# Side-chain edits in a minibinder against RepB

The target is replication protein RepB from Bacillota, possibly a single domain of it.

Target sequence: MEKKRTRNYATVVYPESAPADWIRLLQEQCVPALISPLHDKDLNTDGTPKKEHHHVMILFDGVKTSEQAQEVFSVIGGVGIEPIKCARAYARYLCHLDNPEKAQYDMENVISCSGADYQTMINLVTDKYNAIGEMIEFCLQNGVVSYAQLLLFAKENRNDWFRVLCDNGTVTMVQFLKSHYWEISKYGE

Starting binder sequence: QSFMERKLDEAIEQLGNGMSVRMFYKIIKVHQEAAKNEESDEEFERKVEAAFAEAEAERLANQ

Predicted structure:
């Protein structure tokens, strides 16, 4: 049976048995990686505390074998290896973002290694549509019909909206504002 | 171009063909939820097509 190859792999690191400088050792591998907060509040199925651990995911720039991933994990004292099917879902799992029934961990405690970007991994597509949704709601509530007005407001008050307006939401917001103007102007003579 | 991006383009085209801003906003909310929840293209398609059908029914009722 052939092993499945992928770009992304995960392991578990137990601080009590890991090399003293395991995070530095991981950084020295020069492979993009994300380290979860210390999971010190997780529970087993029977309600007893789980042993404290970090989840670590590595993000190769090309498809690799499990053996190639294991070479990295052996250096940092990783226990086990898991090929990752969905990188975004696993990155969100590092903090239990989609698991409200489990212990919750602060995203600011995620460690990004060798160029990995946690916020980009978990939010890229969401940021675009979230900003567009917020801008539409703002325009509906405030009667905004001018792209220039919205753009200047965003530049001054919402840098995240400004980025979307300039980059990948321009056509969407221009067309929305045209239609909003048409609907408001129906009230006129 | 992703499947979600294609459906956004369709919504923009329909906005120019008489879709209300209310229904357009509803389609945007479907996109927001799909991106947030990492929905499969199949689940997203089911929800967005329902919103398109509702938008078309509204447009026809207002002719």
């Amino acid at each position: 049976m052939e092993k499945k190859r992928t770009r992304n792999y995960a392991t578990v690191v137990y601080p009590e048995s890991a090399p003293a400088d395991w995070i530095r050792l991981l950084q020295e591998q020069c492979v993009p990686a994300l380290i979860s907060p210390l999971h010190d509040k997780d529970l087993n199925t029977d309600g007893t505390p789980k042993k404290e651990h970090h989840h670590v995911m590595i993000l190769f720039d090309g498809v690799k074998t499990s053996e190639q991933a294991q070479e990295v994990f052996s250096v940092i004292g990783g226990v086990g290896i898991e090929p990752i099917k969905c990188a975004r879902a696993y990155a969100r799992y590092l903090c239990h973002l989609d698991n409200p029934e489990k212990a919750q961990y602060d995203m600011e405690n995620v460690i990004s290694c060798s160029g990995a970007d946690y916020q980009t991994m978990i939010n890229l597509v969401t940021d675009k549509y979230n900003a567009i949704g917020e801008m539409i709601e703002f325009c509906l509530q405030n009667g905004v019909v001018s792209y220039a007005q919205l753009l200047l407001f965003a530049k001054e008050n919402r840098n995240d909206w400004f980025r979307v307006l300039c980059d990948n939401g321009t056509v969407t917001m221009v067309q929305f504002l045209k239609s909003h103007y048409w609907e408001i102007s129906k009230y006129g003579e | 171009q992703s499947f979600m991006e294609r459906k956004l383009d369709e919504a923009i085209e329909q906005l120019g063909n008489g879709m209300s801003v209310r229904m357009f906003y509803k389609i945007i909310k479907v996109h927001q939820e799909a991106a947030k929840n990492e929905e499969s293209d199949e689940e997203f398609e089911r929800k967005v097509e329902a919103a398109f059908a509702e938008a078309e029914a509204e447009r026809l009722a207002n002719q």

All structures and binding effects described here come from computation, not from experiment.

## Helix 2 beside target Y129

The first trial makes the edit Q32M in the starting binder, and predicted binding is essentially unchanged. Q32 lies against target Y129 and N130 and hydrogen-bonds to N130. Methionine gives up that bond but keeps the packing and reaches G133, a trade that appears about even. The starting binder remains the template, the best design so far and the basis for the next edit.

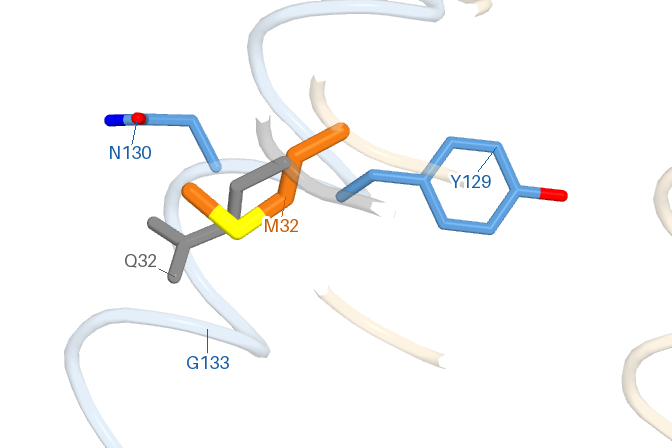
Q32M near target Y129, N130 and G133, with the old side chain gray, the new one orange and target residues blue. Here and below, any dashes link polar atoms that lie close in one sampled model; only those that persist from model to model count as bonds in the text.

H31F is predicted to strengthen binding. Both rings rest on target Y129, but phenylalanine is larger and less polar, which probably suits the tyrosine better. Elsewhere, binder L8 comes against Y129 and binder Y25 gains a hydrogen bond to target E137. F31 enters the template.

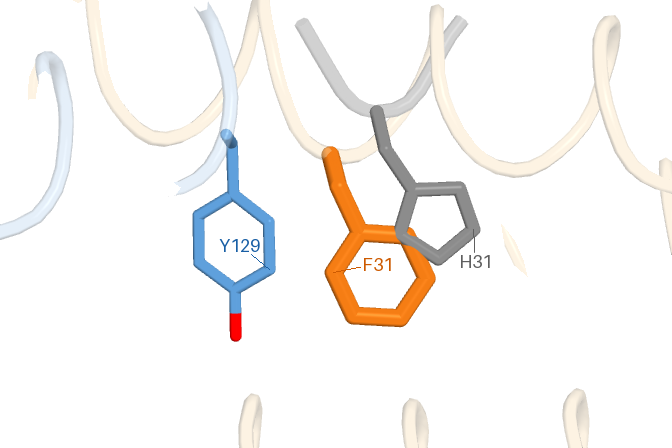
H31F beside target Y129.

## Helix 1 along target V171 to S179

I12T is expected to help. Isoleucine packs against target V171, T172 and Q175. Threonine, also branched at the β-carbon, stays against V171 and Q175 while hydrogen-bonding to T172, so it seems to suit this partly polar patch. Binder E5 also forms a salt bridge with target K128, although binder F24 loses contact with target F176. T12 joins F31 in the template.

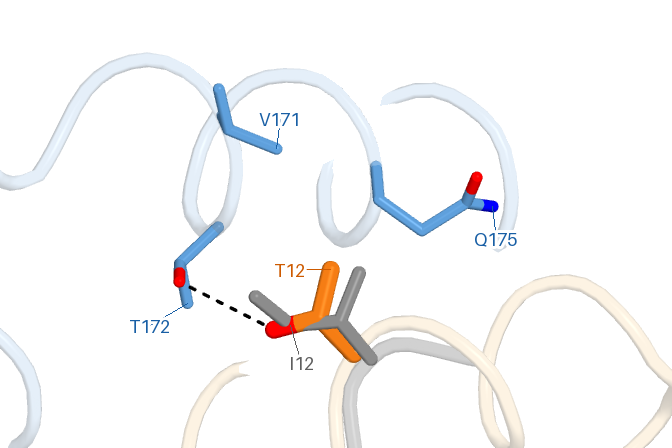
I12T with target V171, T172 and Q175.

The edit L15N is predicted to weaken binding. Leucine covers target Q175, F176 and S179, whereas asparagine hydrogen-bonds to S179 and loses that packing. The E5 salt bridge also disappears. Polar bonding apparently cannot replace nonpolar coverage here, and L15 stays.

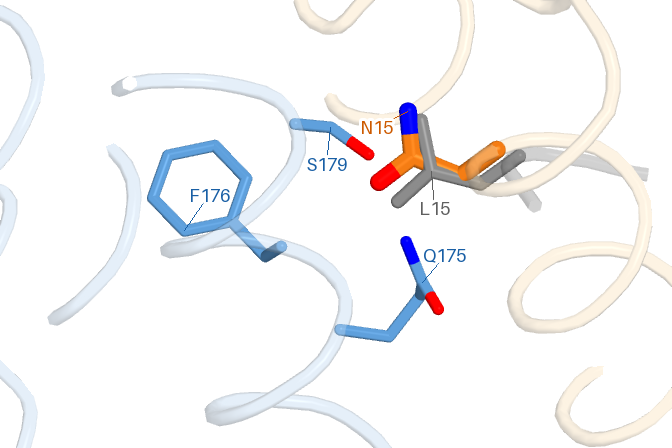
L15N near target Q175, F176 and S179, with the old binder overlaid on the new pose.

G16A makes little predicted difference. Glycine only grazes target Q175, and alanine's methyl group settles against it. Although alanine generally favors a helix, the edit brings no clear gain and is not kept.

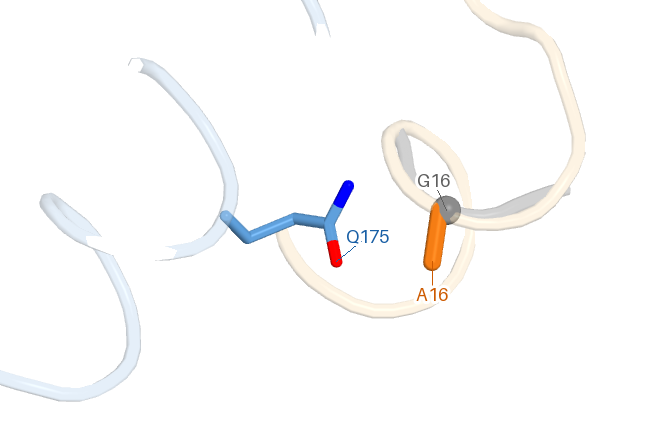
G16A beside target Q175, with the old binder overlaid on the new pose.

## The two ends of helix 2

K36G is expected to hurt. Lysine only brushes target T126, and glycine has a similarly faint contact with K85, so direct contacts explain little. Glycine may destabilize the end of the helix; the model also loses the E5 salt bridge and the contact of binder Y25 with target G133. The template keeps K36.

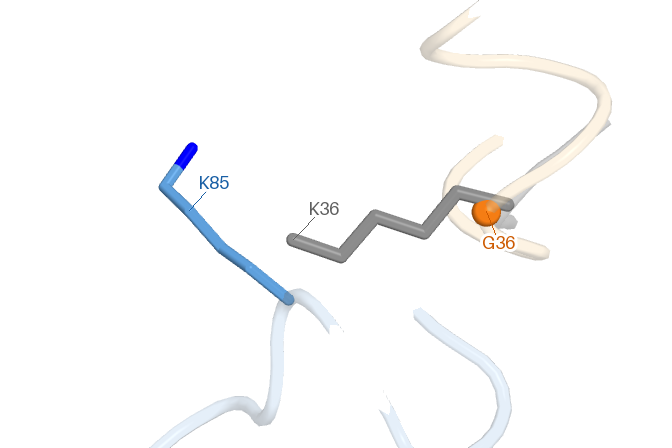
K36G with target K85, the old binder overlaid on the new pose.

For V21L, the prediction is much weaker binding. Valine sits among target F176, S179, H180 and E183, with a backbone hydrogen bond to E183. Leucine meets the same residues, but that bond is gone. The longer side chain may hold the start of helix 2 away from the target, and V21 is retained.

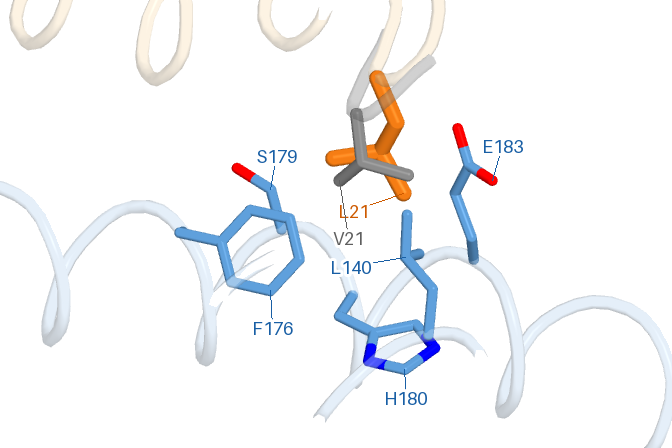
V21L among target L140, F176, S179, H180 and E183.

## Leucine and isoleucine positions on both helices

L15E is predicted to weaken binding sharply. The variant cannot be placed on the target reliably, so its contacts are unknown. A carboxylate is plausibly a poor substitute where leucine covers target Q175, F176 and S179, in line with the asparagine result. The edit is dropped.

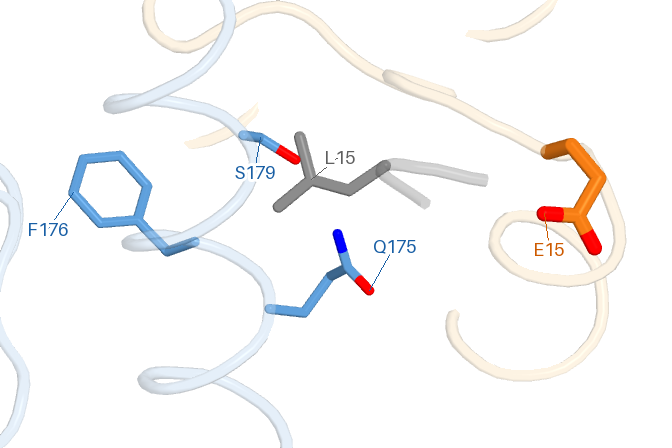
L15E near target Q175, F176 and S179, with the variant overlaid on the earlier design's pose.

With L8M in helix 1, predicted binding holds about level. In the template, leucine lightly touches target K128, Y129, I132 and T172. Methionine packs against Y129, while the E5 salt bridge is lost. The site seems to accept another flexible nonpolar side chain, but L8 stays.

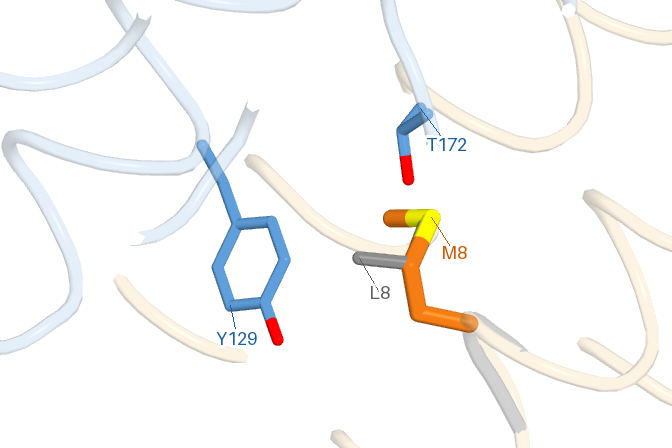
L8M near target Y129 and T172, with the old binder overlaid on the new pose.

The helix 2 edit I28L is expected to hurt. Isoleucine lies against target I132 and I136, but leucine keeps only I132, and binder Y25 loses contact with G133. As the two side chains are isomers, shape is the likely cause. I28 is kept.

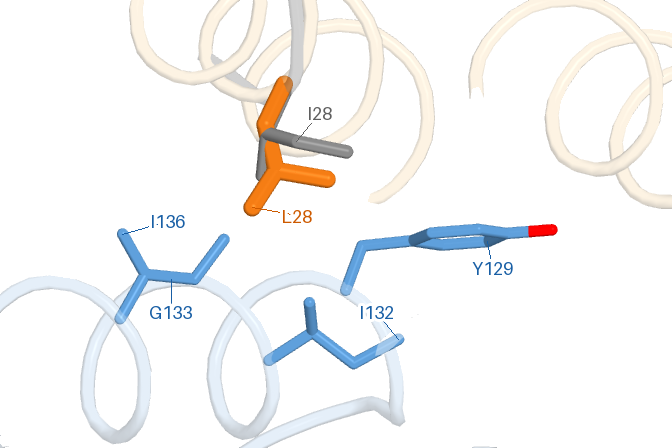
I28L with target Y129, I132, G133 and I136, the old binder overlaid on the new pose.

## The start of helix 1

E5R is predicted to weaken binding greatly. Glutamate pairs with target K128, whereas arginine makes only a glancing contact with Y129. The edit removes an attraction and may add repulsion from the lysine, and the template is unchanged.

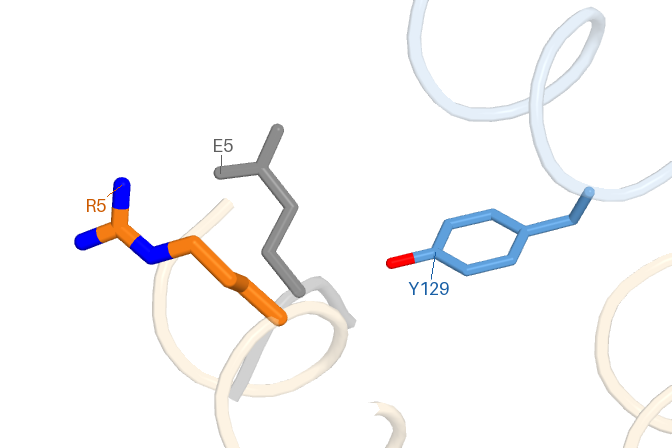
E5R near target Y129, with the old binder overlaid on the new pose.

E5V is also expected to hurt badly. Valine cannot form the salt bridge and scarcely reaches target Y129. Since it is neutral, repulsion cannot explain both results, and the shared loss of the acid is the likelier cause. The bridge may not be the whole story, however, because L8M loses it at no clear cost. E5 stays.

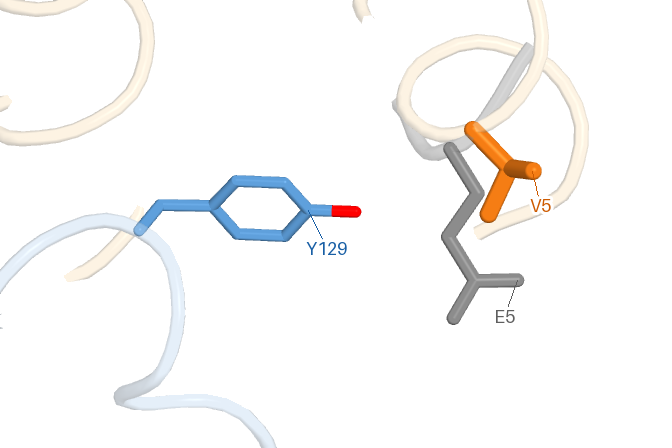
E5V near target Y129, with the old binder overlaid on the new pose.

## Helix 1 opposite target T172 and Q175

L15I has no clear effect on predicted binding. Isoleucine keeps leucine's contacts with target Q175 and S179 but not F176, which binder F24 now meets instead. Set beside L15N and L15E, this suggests that nonpolar character matters more here than exact shape. The template retains leucine.

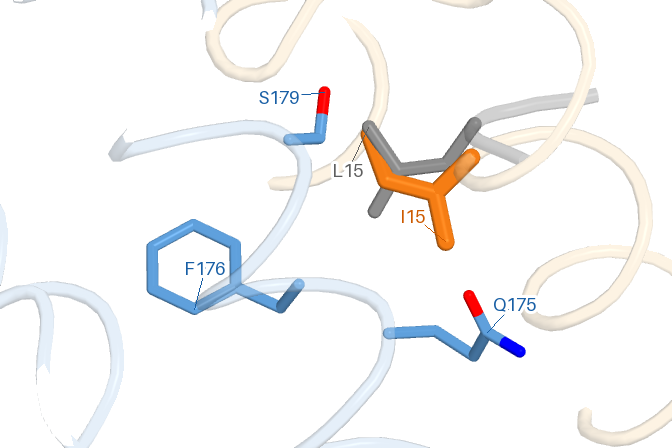
L15I with target Q175, F176 and S179.

T12N is predicted to weaken binding substantially. Asparagine still hydrogen-bonds to target T172 and packs against it, but loses threonine's contacts with V171 and Q175. The E5 salt bridge goes too. The hydrogen bond alone therefore seems insufficient without the branched shape that threonine shares with isoleucine. T12 remains.

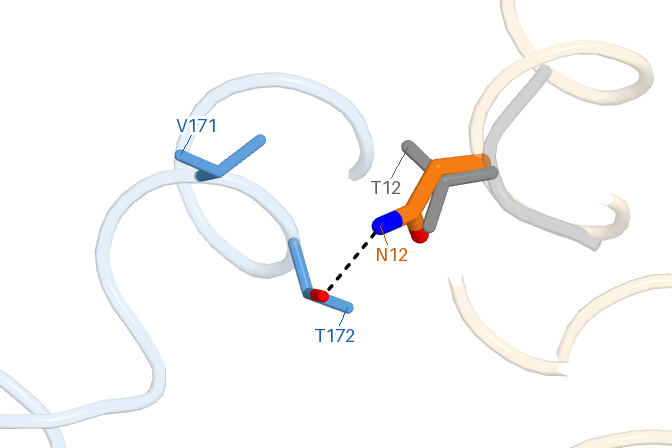
T12N near target V171 and T172, with the old binder overlaid on the new pose.

## Positions facing target T126 to L140

K36R leaves predicted binding about where it was. Arginine preserves the positive charge and, like lysine, only skims target T126. The edit is not carried forward.

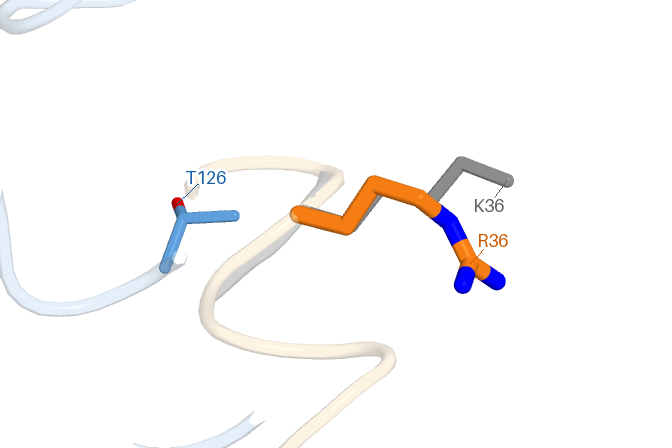
K36R beside target T126, with the old binder overlaid on the new pose.

Y25F is expected neither to help nor to hurt appreciably. Phenylalanine keeps tyrosine's packing on target G133, I136, E137 and L140 but lacks the hydroxyl that bonds to E137. That bond thus appears dispensable, with the ring probably doing most of the work. Y25 stays in the template.

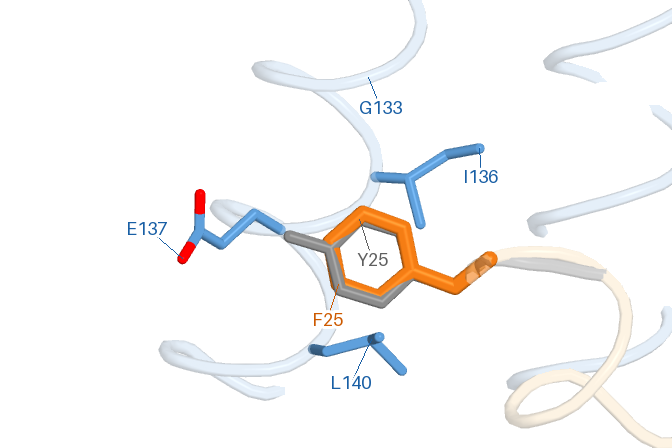
Y25F against target G133, I136, E137 and L140, with the old binder overlaid on the new pose.

K36Q is likewise neutral in the prediction and is not adopted. Glutamine exchanges a faint contact with target T126 for faint ones with K85 and N130. Positive charge seems unnecessary here, and the tolerance of lysine, arginine and glutamine fits the idea that glycine's cost lies in helix stability.

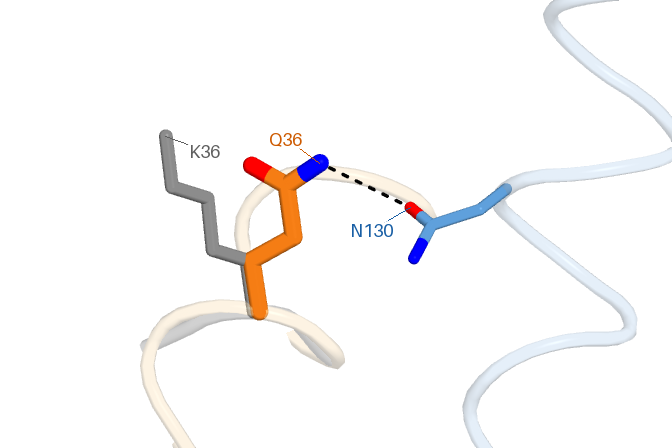
K36Q near target N130, with the old binder overlaid on the new pose.

In helix 1, L8E is predicted to weaken binding severely. No dependable bound arrangement emerges, so any explanation is tentative. Leucine's contacts are light, but it lies near target Y129 and I132, where a charge may be poorly accommodated although methionine is accepted. L8 is retained.

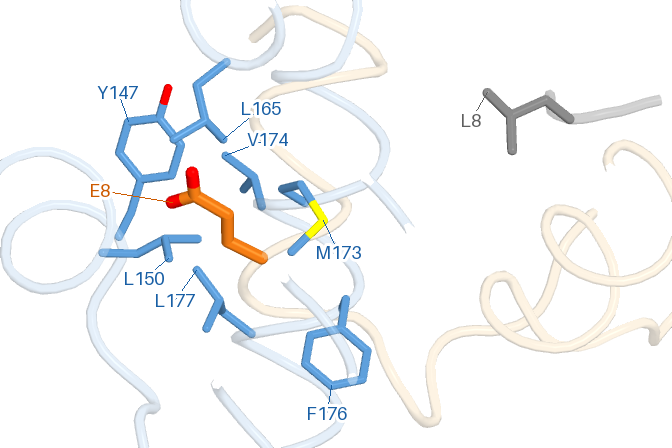
L8E with target Y147, L150, L165, M173, V174, F176 and L177, the variant overlaid on the earlier design's pose.

## The interface as a whole

The best design overall carries H31F and I12T. It is predicted to bind much more strongly than the starting binder, and its interface is modelled with confidence.

Final binder sequence: QSFMERKLDEATEQLGNGMSVRMFYKIIKVFQEAAKNEESDEEFERKVEAAFAEAEAERLANQ

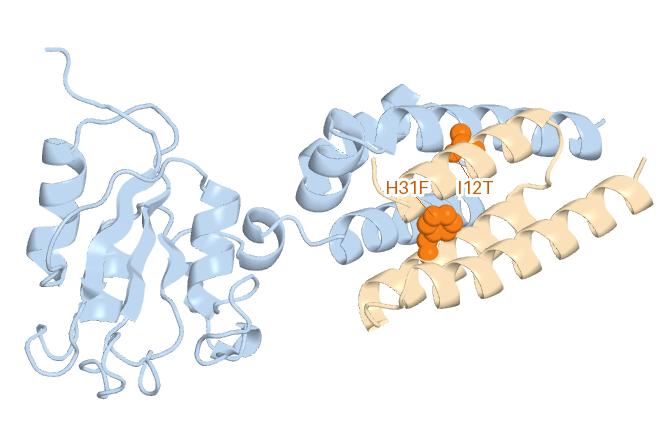
The final complex, with the target pale blue, the binder pale orange and the side chains that differ from the start as orange spheres.

On binder helix 1, the predictions favor glutamate at position 5, opposite target K128, and a nonpolar residue such as leucine or methionine at 8. Threonine is preferred at 12, where it combines packing on target V171 and Q175 with a hydrogen bond to T172. Position 15 calls for leucine or isoleucine over target Q175 and S179.

On helix 2, they favor compact valine at 21, near target F176 and E183, and isoleucine at 28, against I132 and I136. Either aromatic ring tried serves at 25, over target G133 to L140, and phenylalanine is preferred to histidine at 31, against Y129. Binder M4, F24 and A35 also contact the target but are untested. Positions 16, 32 and 36 allow some variation.

The changes predicted to cost binding are replacing the acid at 5 with arginine or valine, putting glutamate at 8 or 15, using asparagine at 12 or 15, substituting leucine at 21 or 28, and placing glycine at 36. Overall, the predictions favor closely fitted nonpolar packing, with polar groups added where they leave that packing largely intact.